The target is a gamma-glutamylcyclotransferase family protein from Streptomyces.

Target sequence: MNPATPGPIHTPSRNGRLTGTPATLFAYGTLQHPDVLHGLLGRIPATTPATAPGWRAAPLRDRVYPGLVPDPTTTAPGLLITNLTPPEWRTLDDFEHPAYDLRPITLTNGLTAAAYTWTSPDTTLPGTWSLPEFQQHHATAYTRRFQRND

Starting minibinder sequence: SKEEEEKRKDYKIILLDILEDIIYKIEYGTKEDVKKFAERNLNFIIEAMKIVGSLKIEGEHYEVTVTGKEVKIKYEHEGKKVVVKITEKGVIVR

Structure prediction before any mutation:
């Protein structure tokens, strides 16, 4: 994938996918964990439960976090996060792997939210990613990434 | 022990994910993008390299060497040569 030609060049997934300040984020993976949100943002934003029909939070090969992929047989559970500021969106987007795209998706209630969808389907595993399993077994190691020192 | 092995496995998986993202930023971003990202993850990388120990990864255009004291990434593709060194003293990108 080649970068765009004019102006400052950033990775295409980083700059090309965040073009403004989306009103809401649908968080289906590790961003559901309050320690992850606090580590990234320095606060825990308000969340409300939500579901996304036709999507699956797929486990990913050799990763502790999931990817959101189309699956007409499944409804992905998650949280809506609102009131993220432009700097907070930038921080979150800089964190998210370039293999995610950022796109609008339709929730069960008919509303639209931005979601980080996974673009590498050959790295997905069968079944659904488990937030309780992440909390129990992986979250302690994972959240050490977000220590903000000096 | 089983608990120590699970911790090491988690640290290794997360370290590899960070290194993959660094390599992506070498290829598609700037040296400043690379340095900022590595610095944001510096404390984790230092802890992880001590826990993981020795590791070598080779890709088509890059080589990564991890020791308990240093992560070194060498990238070369289409005339672009970048070396990243990460130690307790910081991040050097050249």
């Amino acid at each position: 994938m080649n970068p765009a030609t004019p102006g400052p060049i950033h990775t295409p997934s980083r700059n090309g996918r965040l073009t403004g300040t989306p009103a809401t984020l649908f968080a289906y993976g590790t961003l559901q964990h309050p320690d992850v949100l606090h580590g990234l943002l320095g606060r825990i934003p308000a969340t409300t439960p939500a579901t996304a029909p036709g999507w699956r939070a797929a486990p990913l090969r050799d990763r502790v976090y999931p990817g959101l992929v189309p699956d007409p047989t499944t409804t992905a559970p998650g949280l809506l996060i609102t009131n993220l500021t432009p700097p907070e969106w930038r921080t979150l987007d800089d964190f998210e792997h370039p293999a995610y795209d950022l796109r609008p998706i339709t929730l069960t209630n008919g509303l639209t939210a931005a979601a980080y969808t996974w673009t590498s389907p050959d790295t997905t595993l069968p079944g659904t990613w488990s937030l309780p399993e992440f909390q129990q077994h992986h979250a302690t190691a994972y959240t050490r990434r977000f220590q903000r020192n000096d | 022990s089983k608990e120590e092995e699970e911790k090491r496995k988690d640290y290794k998986i997360i370290l590899l994910d960070i290194l993959e993202d660094i390599i992506y930023k070498i290829e598609y971003g700037t040296k400043e993008d690379v340095k900022k990202f590595a610095e944001r993850n510096l404390n984790f990388i230092i802890e992880a390299m001590k826990i993981v120990g020795s590791l070598k990864i080779e890709g088509e255009h890059y080589e990564v060497t991890v020791t308990g004291k240093e992560v070194k990434i060498k990238y070369e593709h289409e005339g672009k040569k970048v070396v990243v060194k990460i130690t307790e003293k910081g991040v050097i990108v050249r």

All structures and binding effects described here are predicted by computation, and none has been measured.

What does p.Glu20Asn + p.Arg40Ile do to the starting binder, the first baseline?

Prediction: This design is expected to be a far weaker binder. Glu20, on the binder's first helix, forms a salt bridge with target Arg63, while Arg40, on its second helix, grazes target Thr91, Asp94 and Arg145. The variant cannot be placed reliably on the target. Neutral asparagine cannot keep the salt bridge, but either replacement could be responsible.

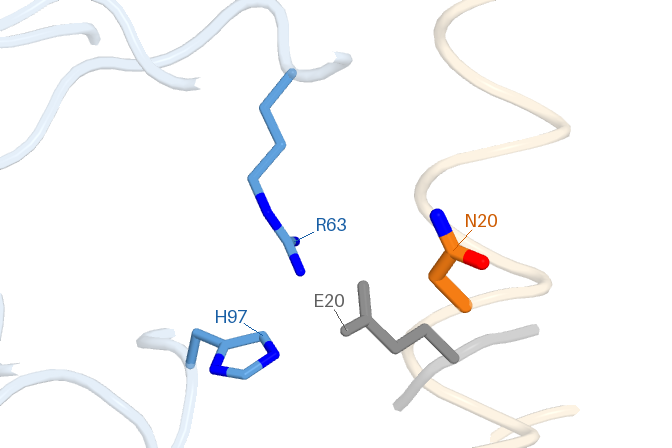
Close-up of p.Glu20Asn, with the old side chain in gray, the new one in orange, and target Arg63 and His97 in blue. Each close-up shows one of several predicted models, with close polar atoms joined by dashes; the text follows the consensus of the predictions, so the two can differ.

How does the binder fare with two new tyrosines, p.Asp17Tyr + p.Arg40Tyr?

Prediction: The pair is predicted to be severely damaging. In the baseline, Asp17 on the first helix pairs with the charge of target Arg63, and both hydrogen-bonds to and rests against target Tyr65. A bulky ring may not fit there, although the variant has no dependable pose in which to check.

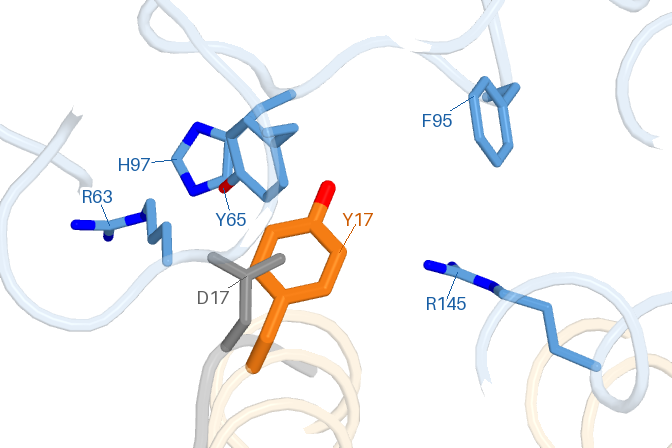
The replacement p.Asp17Tyr beside target Arg63, Tyr65, Phe95, His97 and Arg145.

What follows from p.Ile14Trp + p.Tyr28Asp, both on the first helix?

Prediction: The result is a much poorer predicted binder. Binder Ile14 sits against target Ala141, Tyr142 and Arg145, and binder Tyr28 against target Thr11 and Pro12. The new contacts are uncertain, but tryptophan plausibly crowds the helical surface that isoleucine fits.

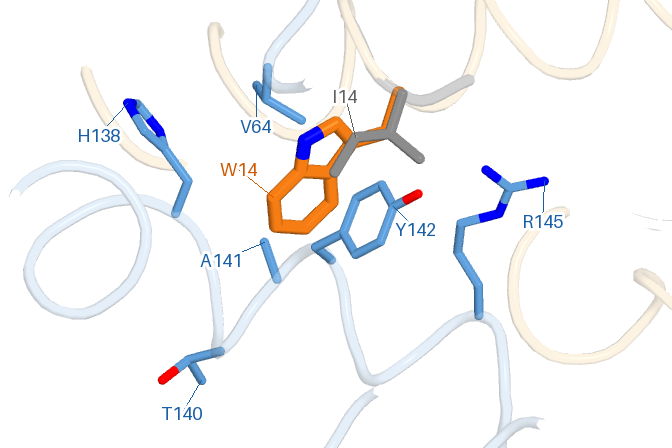
The replacement p.Ile14Trp, laid onto the baseline's pose, among target Val64, Ala141, Tyr142 and Arg145.

Does p.Tyr11Trp + p.Ile18Glu help or hinder?

Prediction: A weaker binder is expected. On the first helix, Trp11 leans on target Ala141 as tyrosine does. Glu18 trades isoleucine's packing against target Arg145 for a salt bridge, and binder Asp21 gains a bridge to the same arginine. Charged groups must shed water to pair, so these bridges may not repay the lost nonpolar contact, though the tryptophan could also contribute.

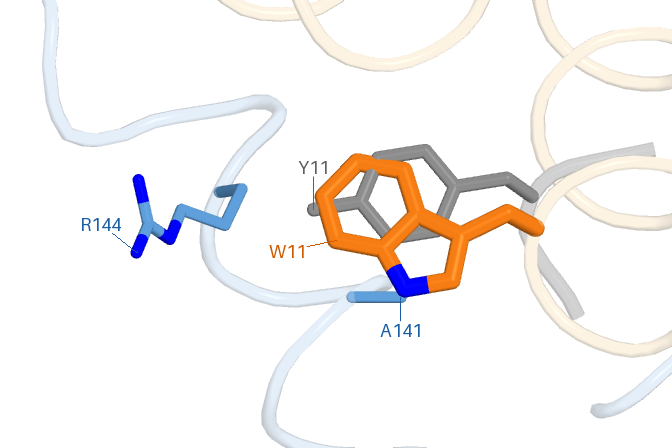
The replacement p.Tyr11Trp next to target Ala141 and Arg144.

What happens when p.Asp17Ala + p.Asp33Thr removes two negative charges?

Prediction: The change is predicted to be tolerated, with no clear gain, so the baseline stays. Ala17 loses the salt bridge to target Arg63 and only brushes target Tyr65. Position 33, on the second helix, has no lasting contact in either form. Elsewhere, binder Asn43 picks up target Arg148 and binder Tyr28 lets go of target Pro12. Asp17's polar bonds thus appear dispensable in this combination.

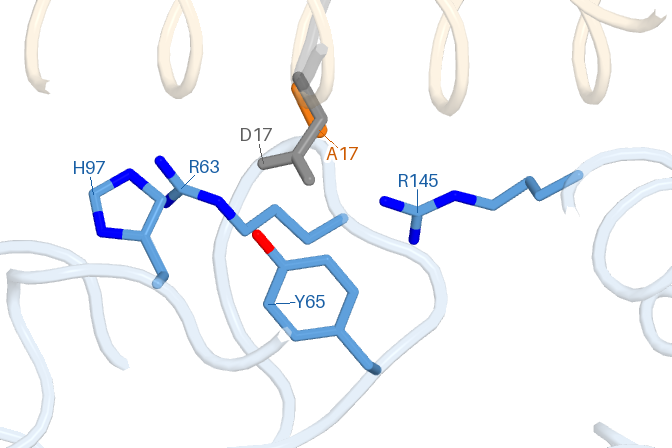
The replacement p.Asp17Ala with target Arg63, Tyr65, His97 and Arg145.

How do the nonpolar replacements p.Glu20Leu + p.Arg40Ala compare with the baseline?

Prediction: They make a far poorer predicted binder. No trustworthy pose emerges. Leucine cannot reproduce Glu20's salt bridge to target Arg63, and alanine lacks Arg40's reach. These two positions have again changed together, so their effects remain entangled.

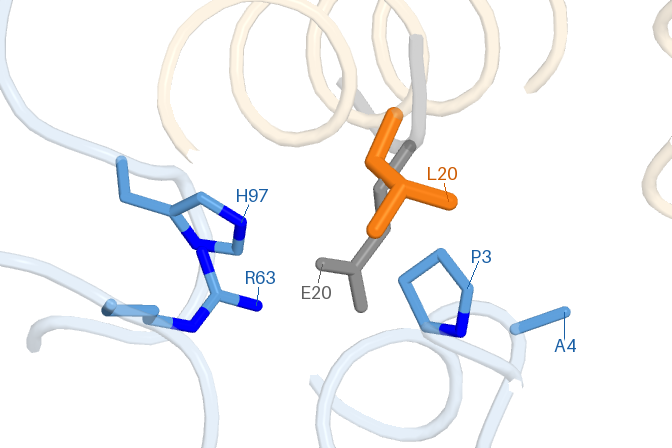
The replacement p.Glu20Leu near target Pro3, Ala4, Arg63 and His97.

What comes of exchanging an aromatic residue on each helix, in p.Tyr24Gly + p.Phe44Gln?

Prediction: This is predicted to be highly damaging. Binder Tyr24 lies against target Pro98, and binder Phe44 against target Arg144 and Arg145. The variant's placement is unresolved. Losing both rings probably removes useful packing surface, and flexible glycine may also loosen the first helix.

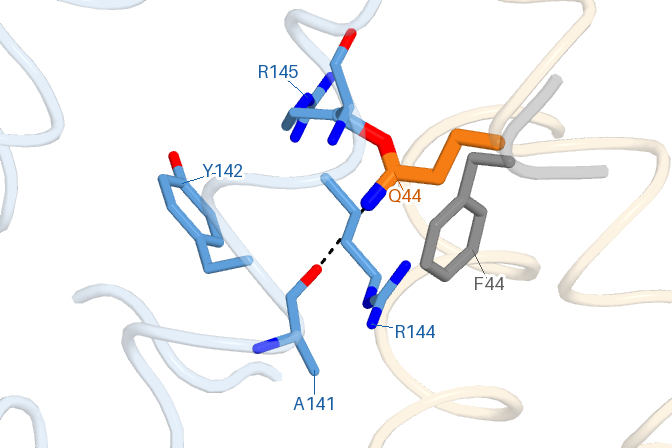
The replacement p.Phe44Gln facing target Ala141, Tyr142, Arg144 and Arg145.

Where does p.Asp17Val + p.Tyr28Met leave the design?

Prediction: It is expected to be a much weaker binder. The baseline contacts at stake are with target Arg63 and Tyr65 for Asp17, and target Thr11 and Pro12 for Tyr28; the new ones cannot be assigned. Since alanine is tolerated at position 17, lost charge alone is an unlikely explanation. Valine's branched shape, which suits helices poorly, may matter, as may the methionine.

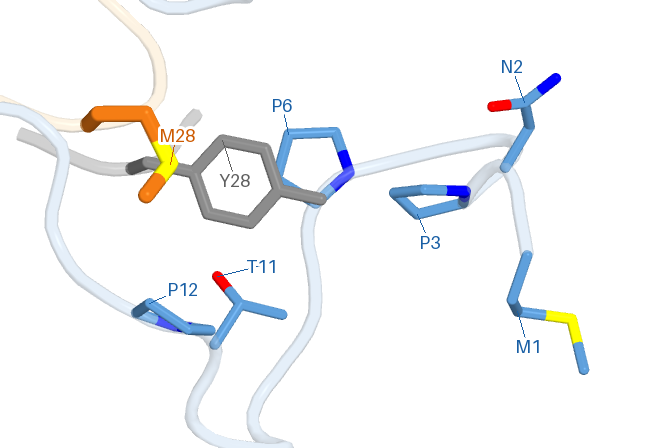
The replacement p.Tyr28Met with target residues including Pro6, Thr11 and Pro12.

Do the charge-preserving replacements p.Lys36Arg + p.Glu47Asp make a difference?

Prediction: Together they are predicted to be advantageous, and both enter the new baseline. On the second helix, Lys36 has no stable partner, whereas Arg36 forms a salt bridge with target Asp94. The shorter Asp47 keeps glutamate's packing and salt bridge with target Arg144, while binder Tyr28 loses its packing against target Pro12. The added bridge is an appealing explanation, but a better fit at position 47 may count too.

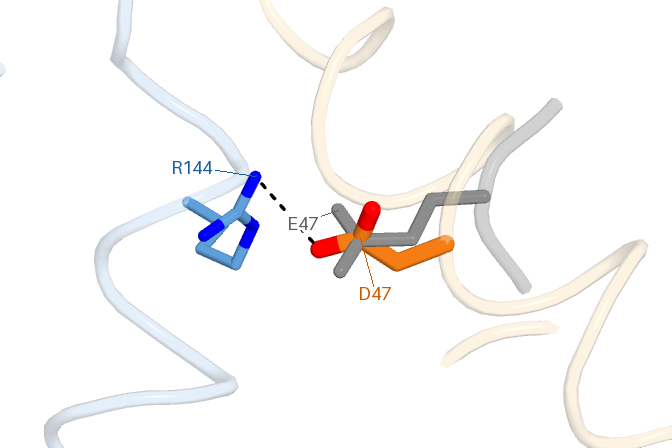
The replacement p.Glu47Asp opposite target Arg144.

How does this baseline respond to the smaller hydrophobic residues of p.Ile14Val + p.Phe44Leu?

Prediction: The design is a far poorer predicted binder. In the baseline, Ile14 meets target Val64, Tyr142 and Arg145, and Phe44 meets target Ala141, Arg144 and Arg145. With both trimmed, no convincing complex is found, suggesting that this patch needs a particular size and shape as well as hydrophobicity.

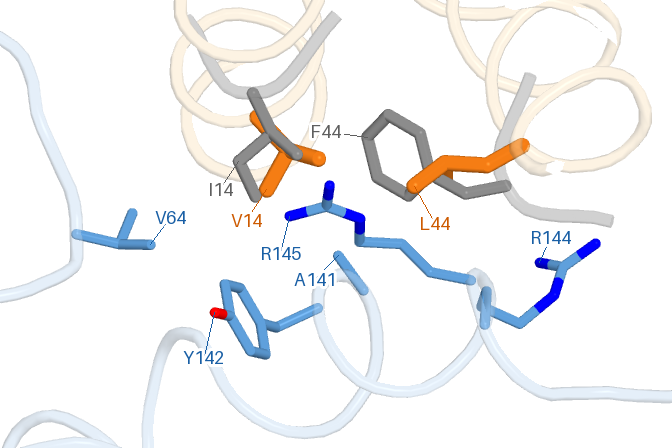
The replacements p.Ile14Val + p.Phe44Leu around target Val64, Ala141, Tyr142, Arg144 and Arg145.

What is the effect of p.Ile13Val + p.Phe44Tyr?

Prediction: A much weaker binder is expected. The contacts do not explain it: Val13 on the first helix skims target Asp62 and Arg63 as isoleucine does, and Tyr44 keeps phenylalanine's partners. One possibility is that tyrosine's hydroxyl is costly to bury.

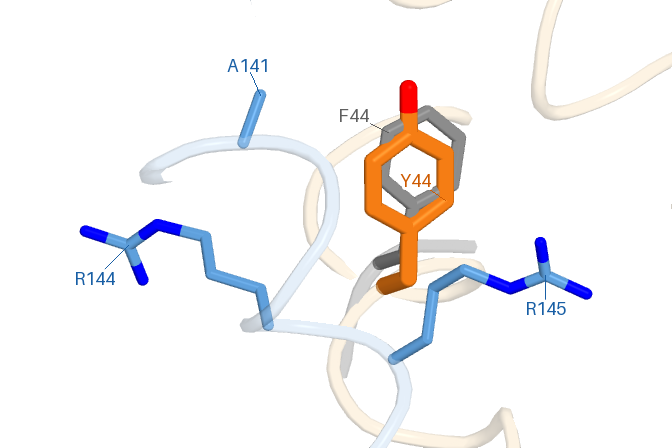
The replacement p.Phe44Tyr against target Ala141, Arg144 and Arg145.

What if two binder tyrosines change, in p.Tyr11Met + p.Tyr62His?

Prediction: The combination is predicted to be damaging. Met11 only just reaches target Ala141, against which tyrosine rests. Binder position 62, on the second strand, makes no sustained target contact with either residue. Reduced packing may be the cause, though an effect of histidine on the binder's fold cannot be excluded.

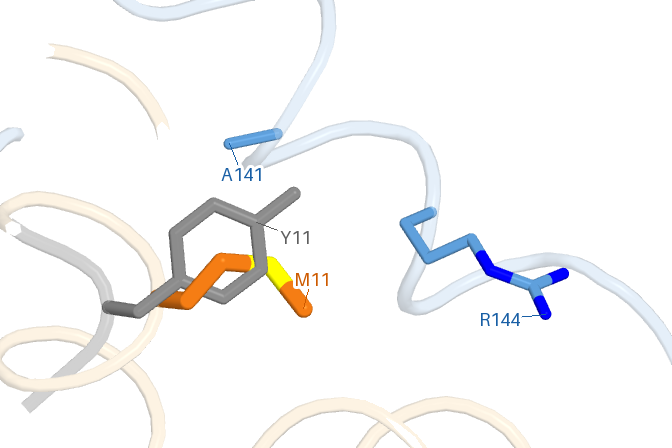
The replacement p.Tyr11Met alongside target Ala141 and Arg144.

How does p.Tyr28Asn + p.Ile46Leu turn out?

Prediction: It is about as good a predicted binder as the baseline, which is retained. Asn28 gives up Tyr28's backbone hydrogen bond with target Asn15, and position 46 on the second helix has no regular target partner before or after. That hydrogen bond seems to add little.

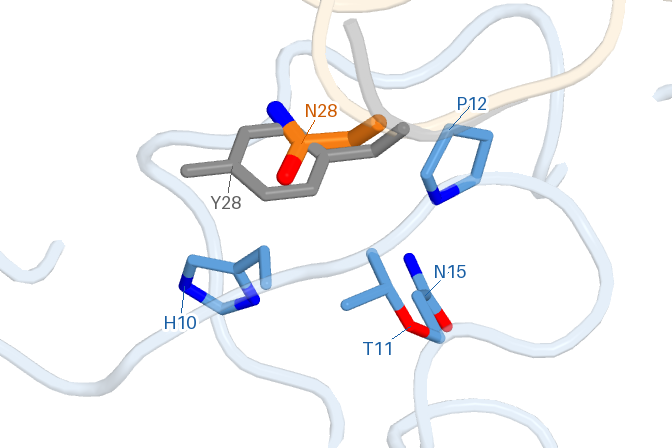
The replacement p.Tyr28Asn near target His10, Thr11, Pro12 and Asn15.

What do the conservative replacements p.Leu19Ile + p.Arg40Lys bring?

Prediction: This design is expected to be a weaker binder. In the current baseline, Arg40 hydrogen-bonds to the backbone of target Leu40; lysine loses that bond and merely grazes target Arg145. Arginine's longer, branched end may reach the backbone more easily. Binder position 19 has no settled target contact in either form, but isoleucine could disturb the first helix.

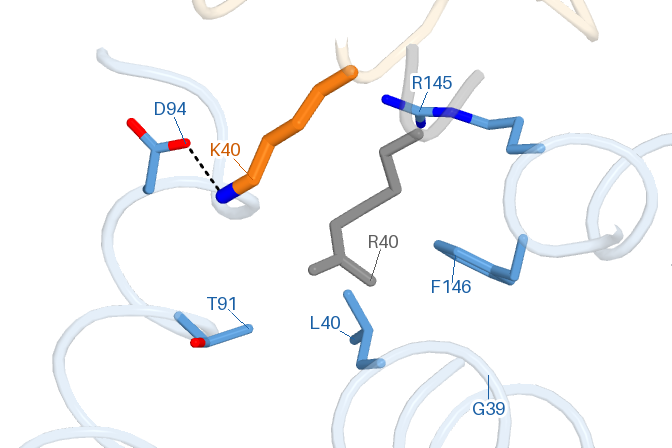
The replacement p.Arg40Lys among target Gly39, Leu40, Asp94 and Arg145.

What about p.Tyr28Asn + p.Glu58Lys, which reverses a charge on the binder's first strand?

Prediction: The pair is predicted to be tolerated, leaving things about level, and is not carried forward. The hydrogen bond with target Asn15 again disappears at no evident cost. Neither Glu58 nor Lys58 engages the target consistently, which may be why the reversal makes little difference.

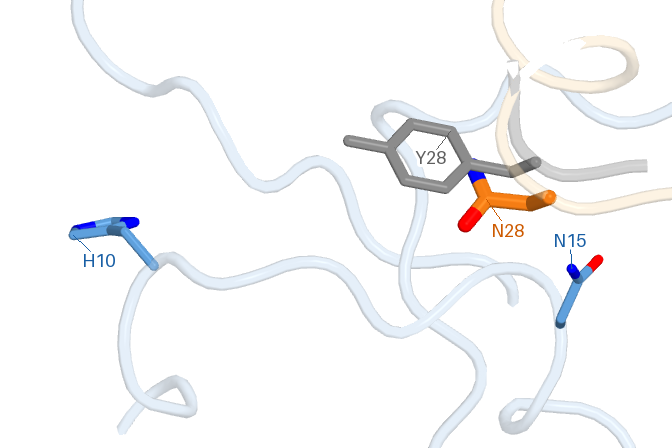
The replacement p.Tyr28Asn with target His10 and Asn15.

Which way does p.Ile13Lys + p.Asp47Glu move the design?

Prediction: It becomes a poorer predicted binder. Lys13 settles against target Asp62 and Arg63, which isoleucine hardly reaches, but brings a positive charge near that arginine. Glu47 keeps the salt bridge to target Arg144 and loses aspartate's packing there. Either change could account for the decline.

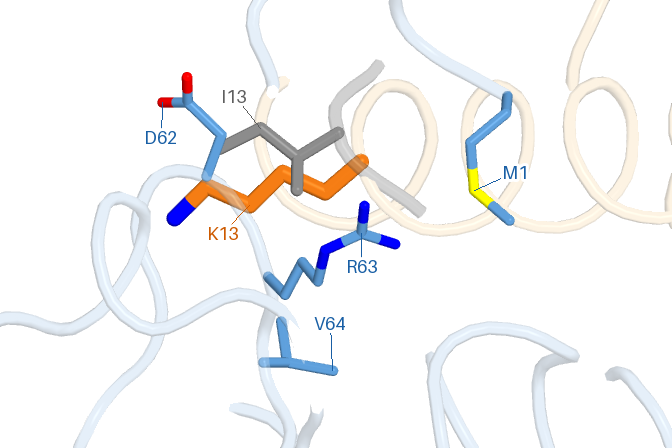
The replacement p.Ile13Lys beside target Asp62, Arg63 and Val64.

And with the lysine elsewhere, in p.Tyr28Lys + p.Asp47Glu?

Prediction: This too is predicted to be damaging. Lys28 loses the hydrogen bond with target Asn15, Glu47 again retains only its salt bridge to target Arg144, and the binder shifts on the target. Two declines sharing Glu47 suggest that aspartate fits better, although neither design isolates it.

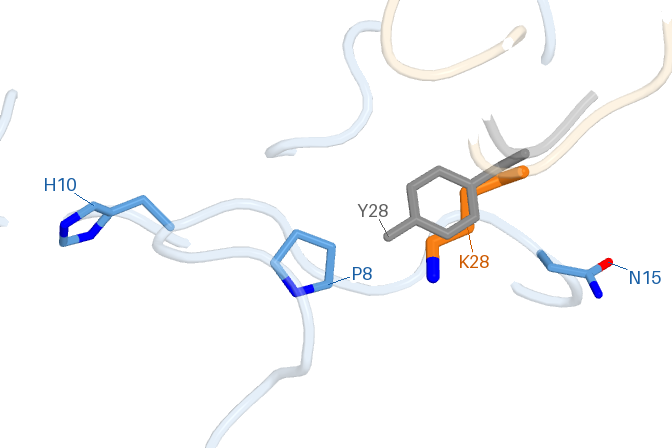
The replacement p.Tyr28Lys near target Pro8, His10 and Asn15.

What results from p.Asp21Ile + p.Gly68Glu?

Prediction: The design is expected to be a stronger binder, and both replacements are kept. Asp21, on the first helix, makes only glancing contact with the target stretch from Asp94 to Pro98, whereas Ile21 nestles against target His97. Binder Asn43 also gains packing against target Arg148. Removing a negative charge near target Asp94 and Glu96 while adding nonpolar contact plausibly helps. Position 68, in a binder loop, has no persistent target contact either way, but its contribution is not tested separately.

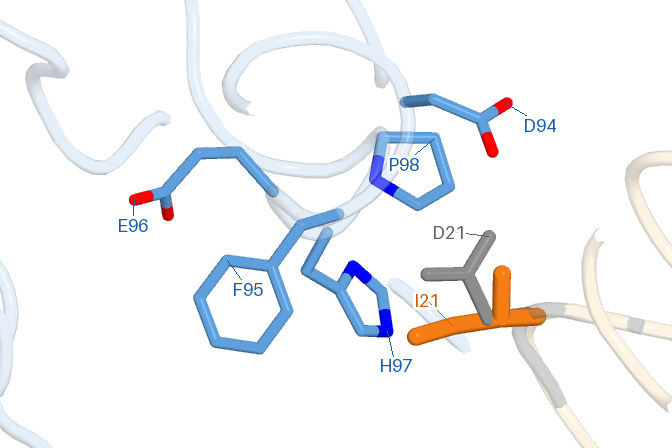
The replacement p.Asp21Ile along target Asp94, Phe95, Glu96, His97 and Pro98.

The best design overall carries p.Asp21Ile + p.Lys36Arg + p.Glu47Asp + p.Gly68Glu. It is a far better predicted binder than the start, and its interface is modelled with confidence.

Final sequence: SKEEEEKRKDYKIILLDILEIIIYKIEYGTKEDVKRFAERNLNFIIDAMKIVGSLKIEGEHYEVTVTEKEVKIKYEHEGKKVVVKITEKGVIVR

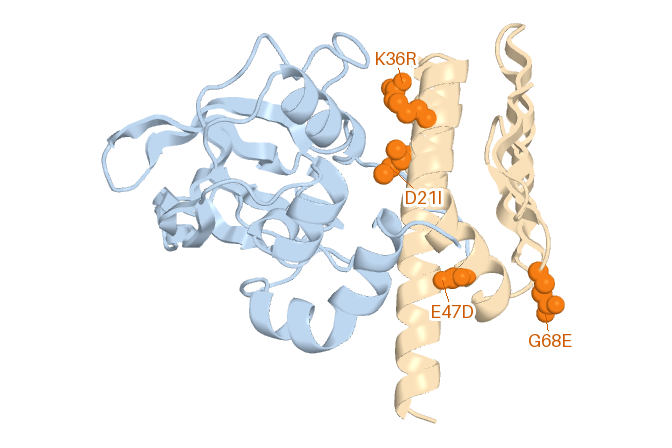
The whole final complex, with the target in pale blue, the binder in pale orange and the side chains that differ from the start as orange spheres.

The predictions favor a binder that covers the target's helical patch of Ala141, Tyr142, Arg144 and Arg145 with closely fitting, largely nonpolar side chains: Tyr11, Ile14, Ile18 and Phe44. Binder Ile21 and Tyr24 extend the packing to target His97 and Pro98. Around these, the favored design pairs binder Glu20 with target Arg63, binder Arg36 with target Asp94 and binder Asp47 with target Arg144, and uses binder Arg40 to hydrogen-bond to the target backbone at Gly39 and Leu40.

Because the replacements come in pairs, advice on any single position is an inference. The predictions argue against resizing binder Ile14, replacing Phe44 even with a close relative, removing Glu20 and Arg40 together, or putting an acidic residue at position 18 or 21. Binder position 17 appears to accept aspartate or a small alanine, while designs with valine or tyrosine there fare badly. There seems to be room for asparagine at binder position 28, and for some variation at positions 46 and 58, which make no steady contact with the target.